Side-chain edits in an antibody against a Tsuneonella carrier domain

The surface covered by this antibody Fv is made of short helical stretches and the loops beside them, where acidic side chains surround a patch of nonpolar ones. It belongs to a carrier domain-containing protein from Tsuneonella. All structures and binding effects described here came from computation rather than measurement.

Target sequence: MLESVGLGGDGDEAIAIENAFARFGVDVPIEDAPKWVTVGDVWSSLCRIVPRAPDQPDAFLRFCTALACESSVDPRLVDQDSRLLV

Starting Fv: VH: QVQLVESGGGVVQPGRSLRLSCASSGFNFKKGGMHWVRQPPGKGLEWVAFIRKDGNIKYYSDSVKGRFTISRDNSKNTVYLQMNSLRAEDTALYYCARLPVGFTLPGSKRYWGQGTLVTVSS VL: EIVLTQSPSSLSASVQDRVTITCRASQVISNSLAWFQQKPGKAPKLLIYAADNLQSGVPSRFRGSGSGTDFTLTISSLQPEDFATYYCQQNYGLPLTFGGGTKVDIK

Structure prediction before any mutation:
């Protein structure tokens, strides 16, 4: 499992996170951002807003695929403990 | 250690051009975007331009749009500002910077250079 | 463009005074507001990010508060080294914008 999704911290993480929430039809809860260290932290915010997200087929993989779009990591190697930033 | 070193400033007449450079080291330059921010002597900070990590998407303040061009060379860890049709109001200390856009995570990076002075006067 | 209106533009205070600086945004920007300190001849230094999060290594006498449109930087006990100009800056969107600055002079 990857230590990090490999995002830079100067705007590319915002695009990746926006893309991930948009995949589930919702806006980014910007107020939660100071809590976001790992993929699991962002996933928890999504599940709060979209409680049925974990029930969708391959939901976590689809989430990680959207997060990885800016960093070119293999989303299948991402888990909830993976850090967002390098 | 992180360093951002701007260069290329100087004294020029209105209507002339200058090209600023910002050489960077000590961080992963190619993984993120870069900004130019300026500060007229004795005045506040004004954002100028931003370029994404791949160099394909660029943003400008209205005050410089059409006159200034931001660019980058990831192989040299350098960001540039080409300044054309310079005016007296462009007189400022020009910083290059790495700054977060959108929202801020724990560990989001912020780095500033020391600035390079551009003076536009007759 | 998001305009940040910062006040006061300058103030004088004594060591150990409580200092309050305000920043008002022309539109809702959630918590996407930072506070910077700038001393003469130096680049800005981050104090507070995301409205109320203290940057690592910054003294705890600095406190940010607010959300939406109204934000405050408070220095609970002013020290001689706090002589500087303070700027708010939004990163909710591009263009990034700064407040006009608050110069803090120590009596």

HC and LC mark the antibody's heavy and light chains, numbered sequentially along each chain and not by an antibody scheme. At the outset, HC F103, L105 and P106 in CDR-H3 lay against the nonpolar patch around target W36. Each step made one edit to the baseline, the best design up to that point.

The first step, LC N31D, changed a CDR-L1 asparagine that grazed target I30, E31 and P34. Predicted affinity fell, and the edit was dropped. The aspartate still brushed I30 and E31, but HC F103 and LC S30 lost their packing on target I30. The edit may have disturbed the local fit, perhaps aided by repulsion from target E31.

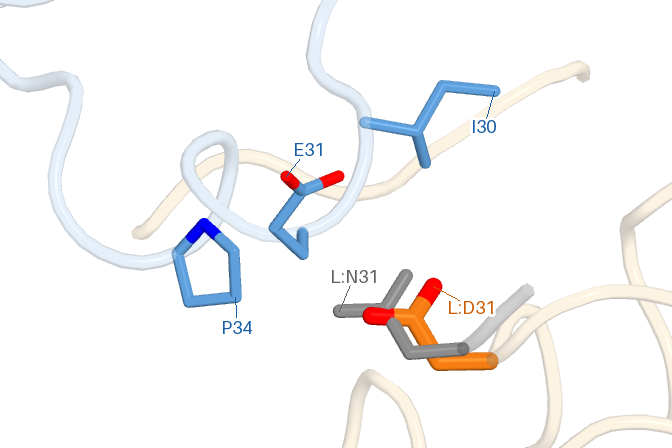
LC N31D near target I30, E31 and P34, with the old side chain in gray, the new one in orange and target residues in blue. Throughout, dashed lines are the polar contacts of just the one model drawn; only those that persist from model to model count as bonds in the text.

HC R52Y replaced a CDR-H2 arginine that formed a salt bridge with target E70. The design ranked better and became the baseline. The tyrosine made no steady target contact, but its surroundings rearranged. HC K31 packed on target D12 and hydrogen-bonded to the E70 backbone, while HC K53 traded its salt bridge with D12 for packing on I15. HC L105 lost contact with target A33 and L85. Any benefit was probably indirect, arising from how the neighbors settled.

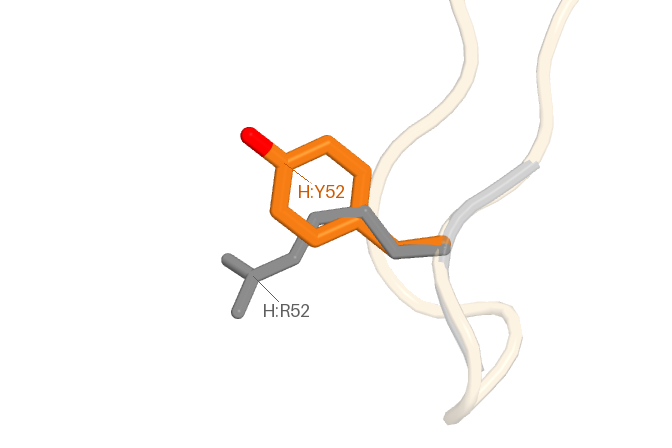
HC R52Y, with the old binder laid onto the new pose and no target residue close enough to draw.

Next came HC K53R, at a lysine that now packed on target I15 and paired with E70. Predicted binding was essentially unchanged, so lysine stayed. Arginine kept both interactions, and HC K31 added a salt bridge to E70. Either long, positive side chain seemed able to do this job.

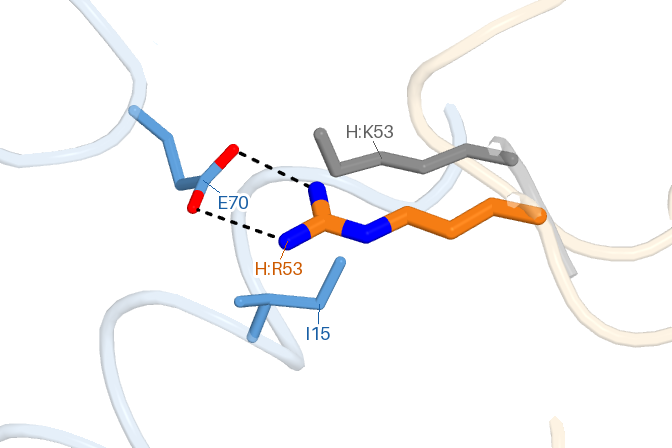
HC K53R beside target I15 and E70.

In CDR-H3, HC L105I altered a leucine resting on target E13, I17 and W36. Predicted affinity rose, and the edit joined R52Y in the baseline. Isoleucine kept those contacts and also reached A33, L84 and L85. HC P106 gained packing on target V37, although HC K31 left D12. The two isomers differ in where they branch, so a better match of shape to this nonpolar site is the likely explanation.

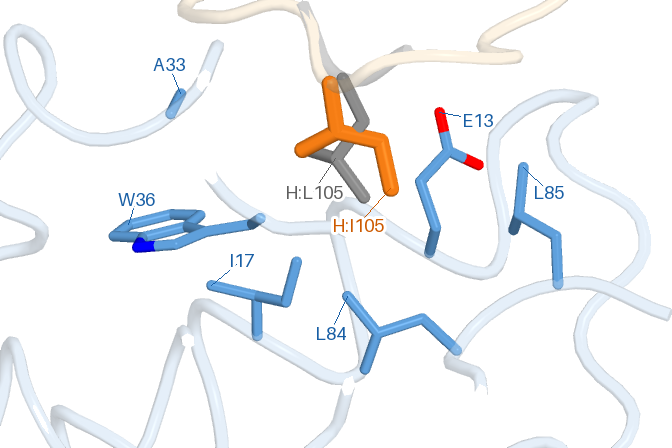
HC L105I among target E13, I17, A33, W36, L84 and L85.

LC S30R exchanged a CDR-L1 serine that packed against target E31 and hydrogen-bonded to it. The edit was predicted to be harmless but no help, and was not kept. Arginine formed a salt bridge with E31 and packed on it and I30, while LC N31 also packed on E31. An exposed charge pair may gain little over a hydrogen bond, because both partners must shed water.

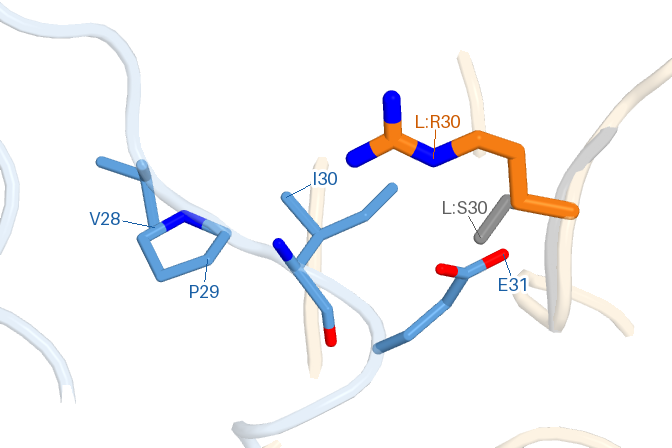
LC S30R near target V28, P29, I30 and E31.

HC N28M changed a CDR-H1 residue whose backbone hydrogen-bonded to target D10. The design ranked about level with the baseline, which stood. Methionine preserved the bond, as a main-chain interaction allows, and added packing on D10. HC K31 regained target D12, but LC S30 lost its hydrogen bond to target E31. These changes may have canceled.

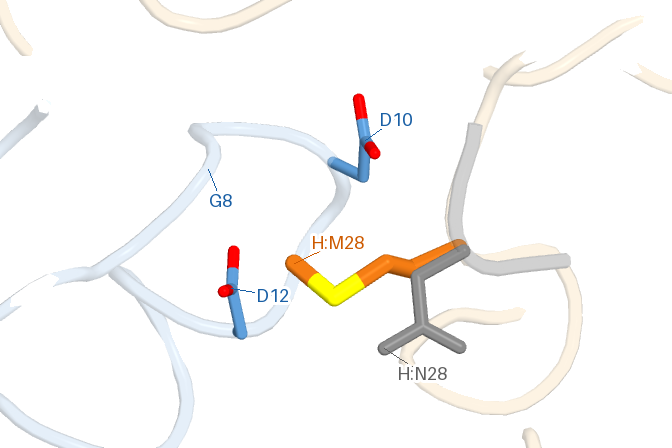
HC N28M near target G8, D10 and D12.

With LC N31Q, the asparagine skimming target I30, E31 and P34 was lengthened by one methylene. Predicted binding was weaker, and asparagine remained. Glutamine found no steady contact, and LC N53 came away from target P34. Since a neutral replacement and an acidic one both did worse, charge alone could not explain this position. Asparagine's particular fit probably helped to seat its neighbors.

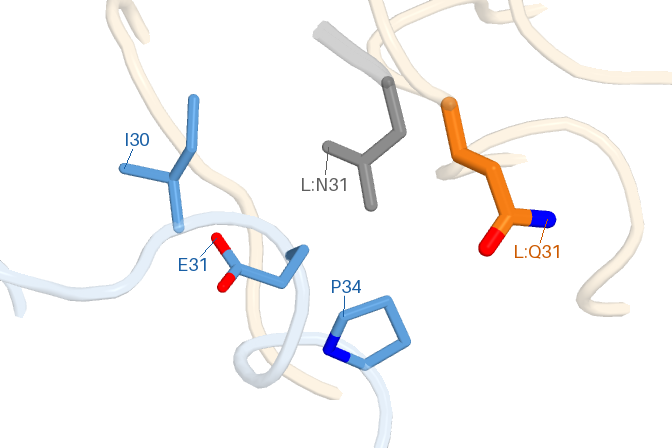
LC N31Q near target I30, E31 and P34.

HC G102T added a side chain to a CDR-H3 glycine in slight contact with target I30. Predicted affinity held steady, and the baseline was unchanged. Threonine only brushed target E18 and I30, suggesting room for a small side chain but little for it to grip.

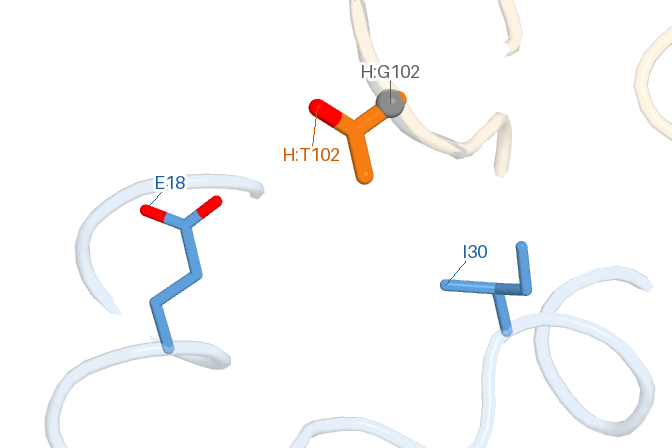
HC G102T near target E18 and I30.

HC P106A removed the proline ring that packed on target P34 and V37. This was predicted to be harmful and was discarded. Alanine made only glancing contacts with target A33, P34, W36 and L85. Proline likely supplied both nonpolar surface and a restraint on the loop's backbone.

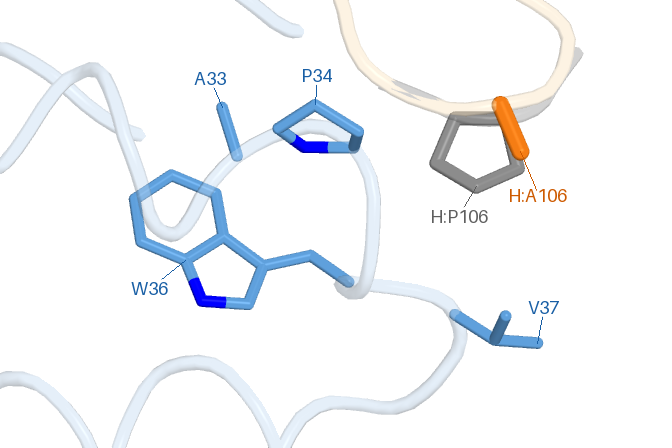
HC P106A beside target A33, P34, W36 and V37.

HC T104P placed a proline in the same loop, at a threonine lying loosely against target A33 and P34. The design ranked far worse, so threonine stayed. Proline made the same faint contacts, which left the loss unexplained. One possibility is that its constrained backbone, lacking an amide hydrogen, did not suit the turn between HC F103 and I105.

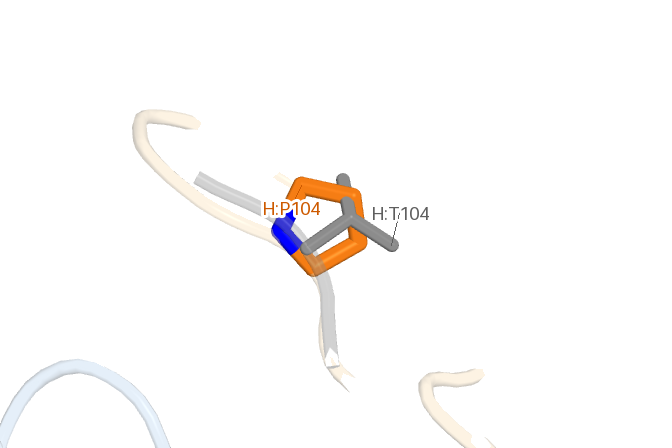
HC T104P, with no target residue near enough to draw.

At the base of CDR-H3, HC R98E reversed the charge of an arginine that hydrogen-bonded to the backbone of target D10. Predicted affinity fell sharply, and the edit was rejected. Glutamate had no steady target contact. The HC N28 bond to D10 also vanished, as did the packing of HC K53 on target I15 and HC I105 on target I17. A carboxylate cannot donate the lost hydrogen bond, and it was probably repelled by this acidic loop.

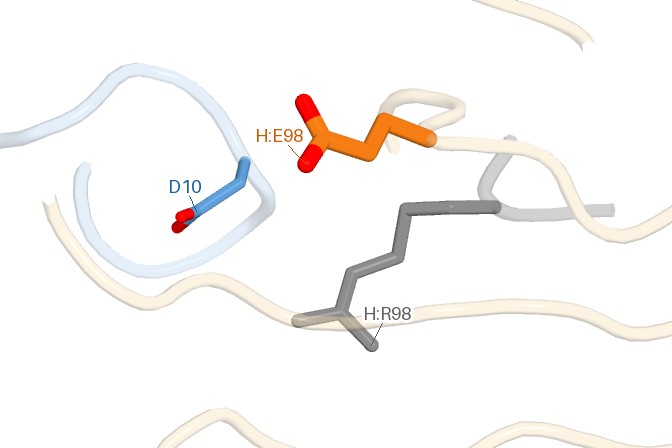
HC R98E beside target D10.

HC F103M replaced an aromatic ring that packed on target A14, I17, E18, V28, I30, A33 and W36. Predicted binding was much weaker, and phenylalanine was retained. Methionine reached only A14 and W36, and HC I105 lost target I17. Being nonpolar was apparently not enough, as a slender, flexible chain could not fill the space of a broad ring.

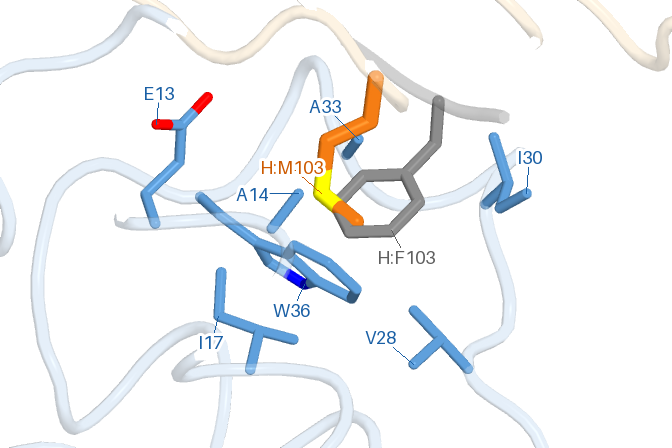
HC F103M among target E13, A14, I17, V28, I30, A33 and W36.

In CDR-H1, HC G32K changed a glycine at the fringe of target D10. The design ranked worse and was set aside. Lysine packed on D10 but formed no salt bridge. The added contact did not account for the decline, which might reflect crowding or a backbone shape that favors glycine.

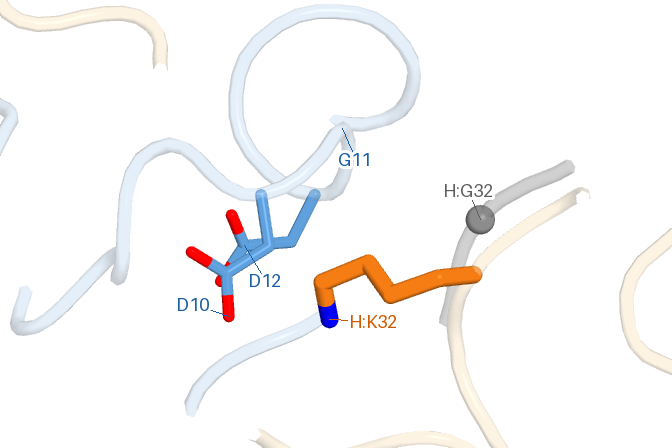
HC G32K near target D10, G11 and D12.

HC I105W enlarged the isoleucine nestled among target E13, I17, A33, W36, L84 and L85. The edit was predicted to be very harmful, and isoleucine stayed. The complex could not be modeled with confidence, so no new contacts could be trusted. A site that accepted leucine and preferred isoleucine was probably too small for an indole ring.

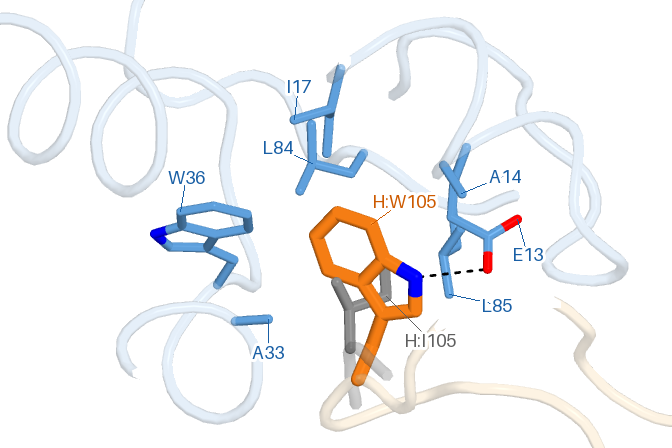
HC I105W with target E13, A14, I17, A33, W36, L84 and L85.

HC S108N replaced a CDR-H3 serine that hydrogen-bonded to target E13. Predicted affinity dropped steeply, and the edit was not adopted. Asparagine made no steady contact, and the antibody took up a different pose. The short hydroxyl side chain may have set a spacing that the larger amide could not reproduce.

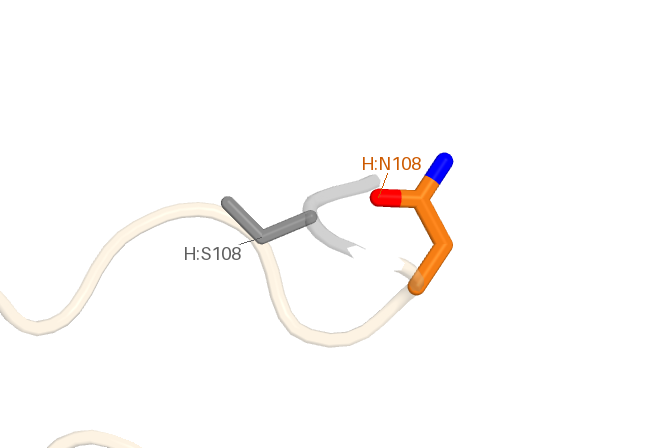
HC S108N, with the old binder laid onto the new pose and no target residue close enough to draw.

LC N53K changed a CDR-L2 asparagine that packed on target P34. The design ranked far below the baseline and was dropped. Lysine still packed on P34, so the contacts offered no explanation. The target's overall acidity evidently did not make an added positive charge useful here.

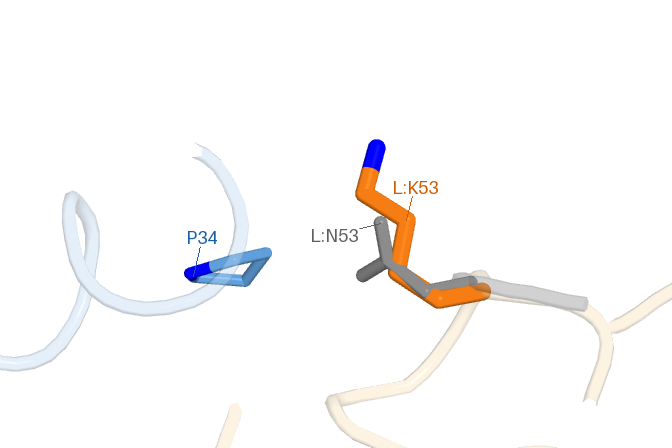
LC N53K beside target P34.

Also in CDR-L2, LC A50F enlarged an alanine resting on target P34. Predicted binding became much weaker, and alanine was kept. Phenylalanine packed on both P34 and E31, but LC S30 lost its hydrogen bond to target E31. The ring may have wedged into a close junction, displacing a polar interaction.

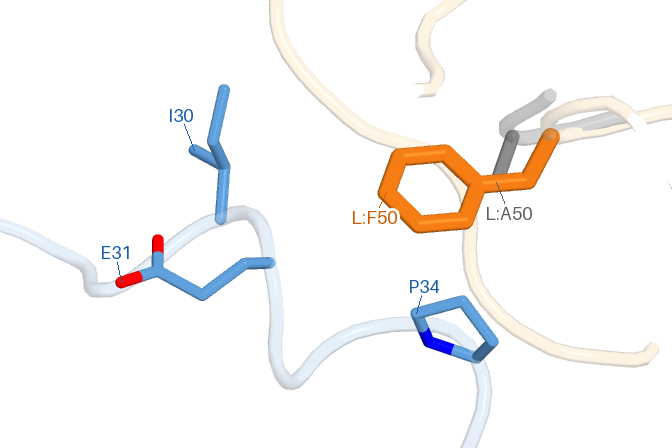
LC A50F near target I30, E31 and P34.

The best design overall carried HC R52Y and HC L105I. It ranked far better than the starting Fv, and its interface was predicted with confidence.

Final Fv: VH: QVQLVESGGGVVQPGRSLRLSCASSGFNFKKGGMHWVRQPPGKGLEWVAFIYKDGNIKYYSDSVKGRFTISRDNSKNTVYLQMNSLRAEDTALYYCARLPVGFTIPGSKRYWGQGTLVTVSS VL: EIVLTQSPSSLSASVQDRVTITCRASQVISNSLAWFQQKPGKAPKLLIYAADNLQSGVPSRFRGSGSGTDFTLTISSLQPEDFATYYCQQNYGLPLTFGGGTKVDIK

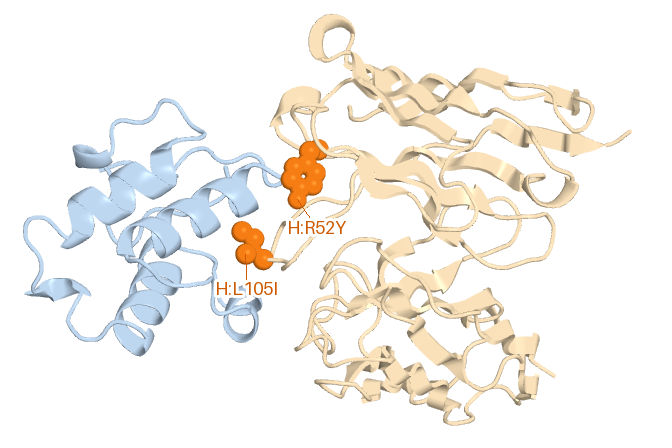
The final complex, with the target in pale blue, the binder in pale orange and the side chains that differ from the start as orange spheres.

For this target, the predictions favor a closely shaped nonpolar CDR-H3 around target W36. That means a broad aromatic ring at HC 103, a compact branched isoleucine at HC 105, and proline at HC 106 against target P34 and V37. Around that core, they favor hydrogen-bond donors of the right reach: HC R98 to the target D10 backbone and HC S108 to target E13. HC K109 and the HC N28 backbone also hold the target's G8 to D10 loop. Tyrosine is preferred to arginine at HC 52, lysine or arginine suits HC 53 beside target I15, and LC N31, A50 and N53 are best left as they are near target P34.

The predictions argue against acidic residues facing target D10 or E31, proline at HC 104, and extra bulk at HC 32, 105 or 108 or LC 50. They also give no reason to add contacts or salt bridges for their own sake, since several edits did so without improving predicted binding.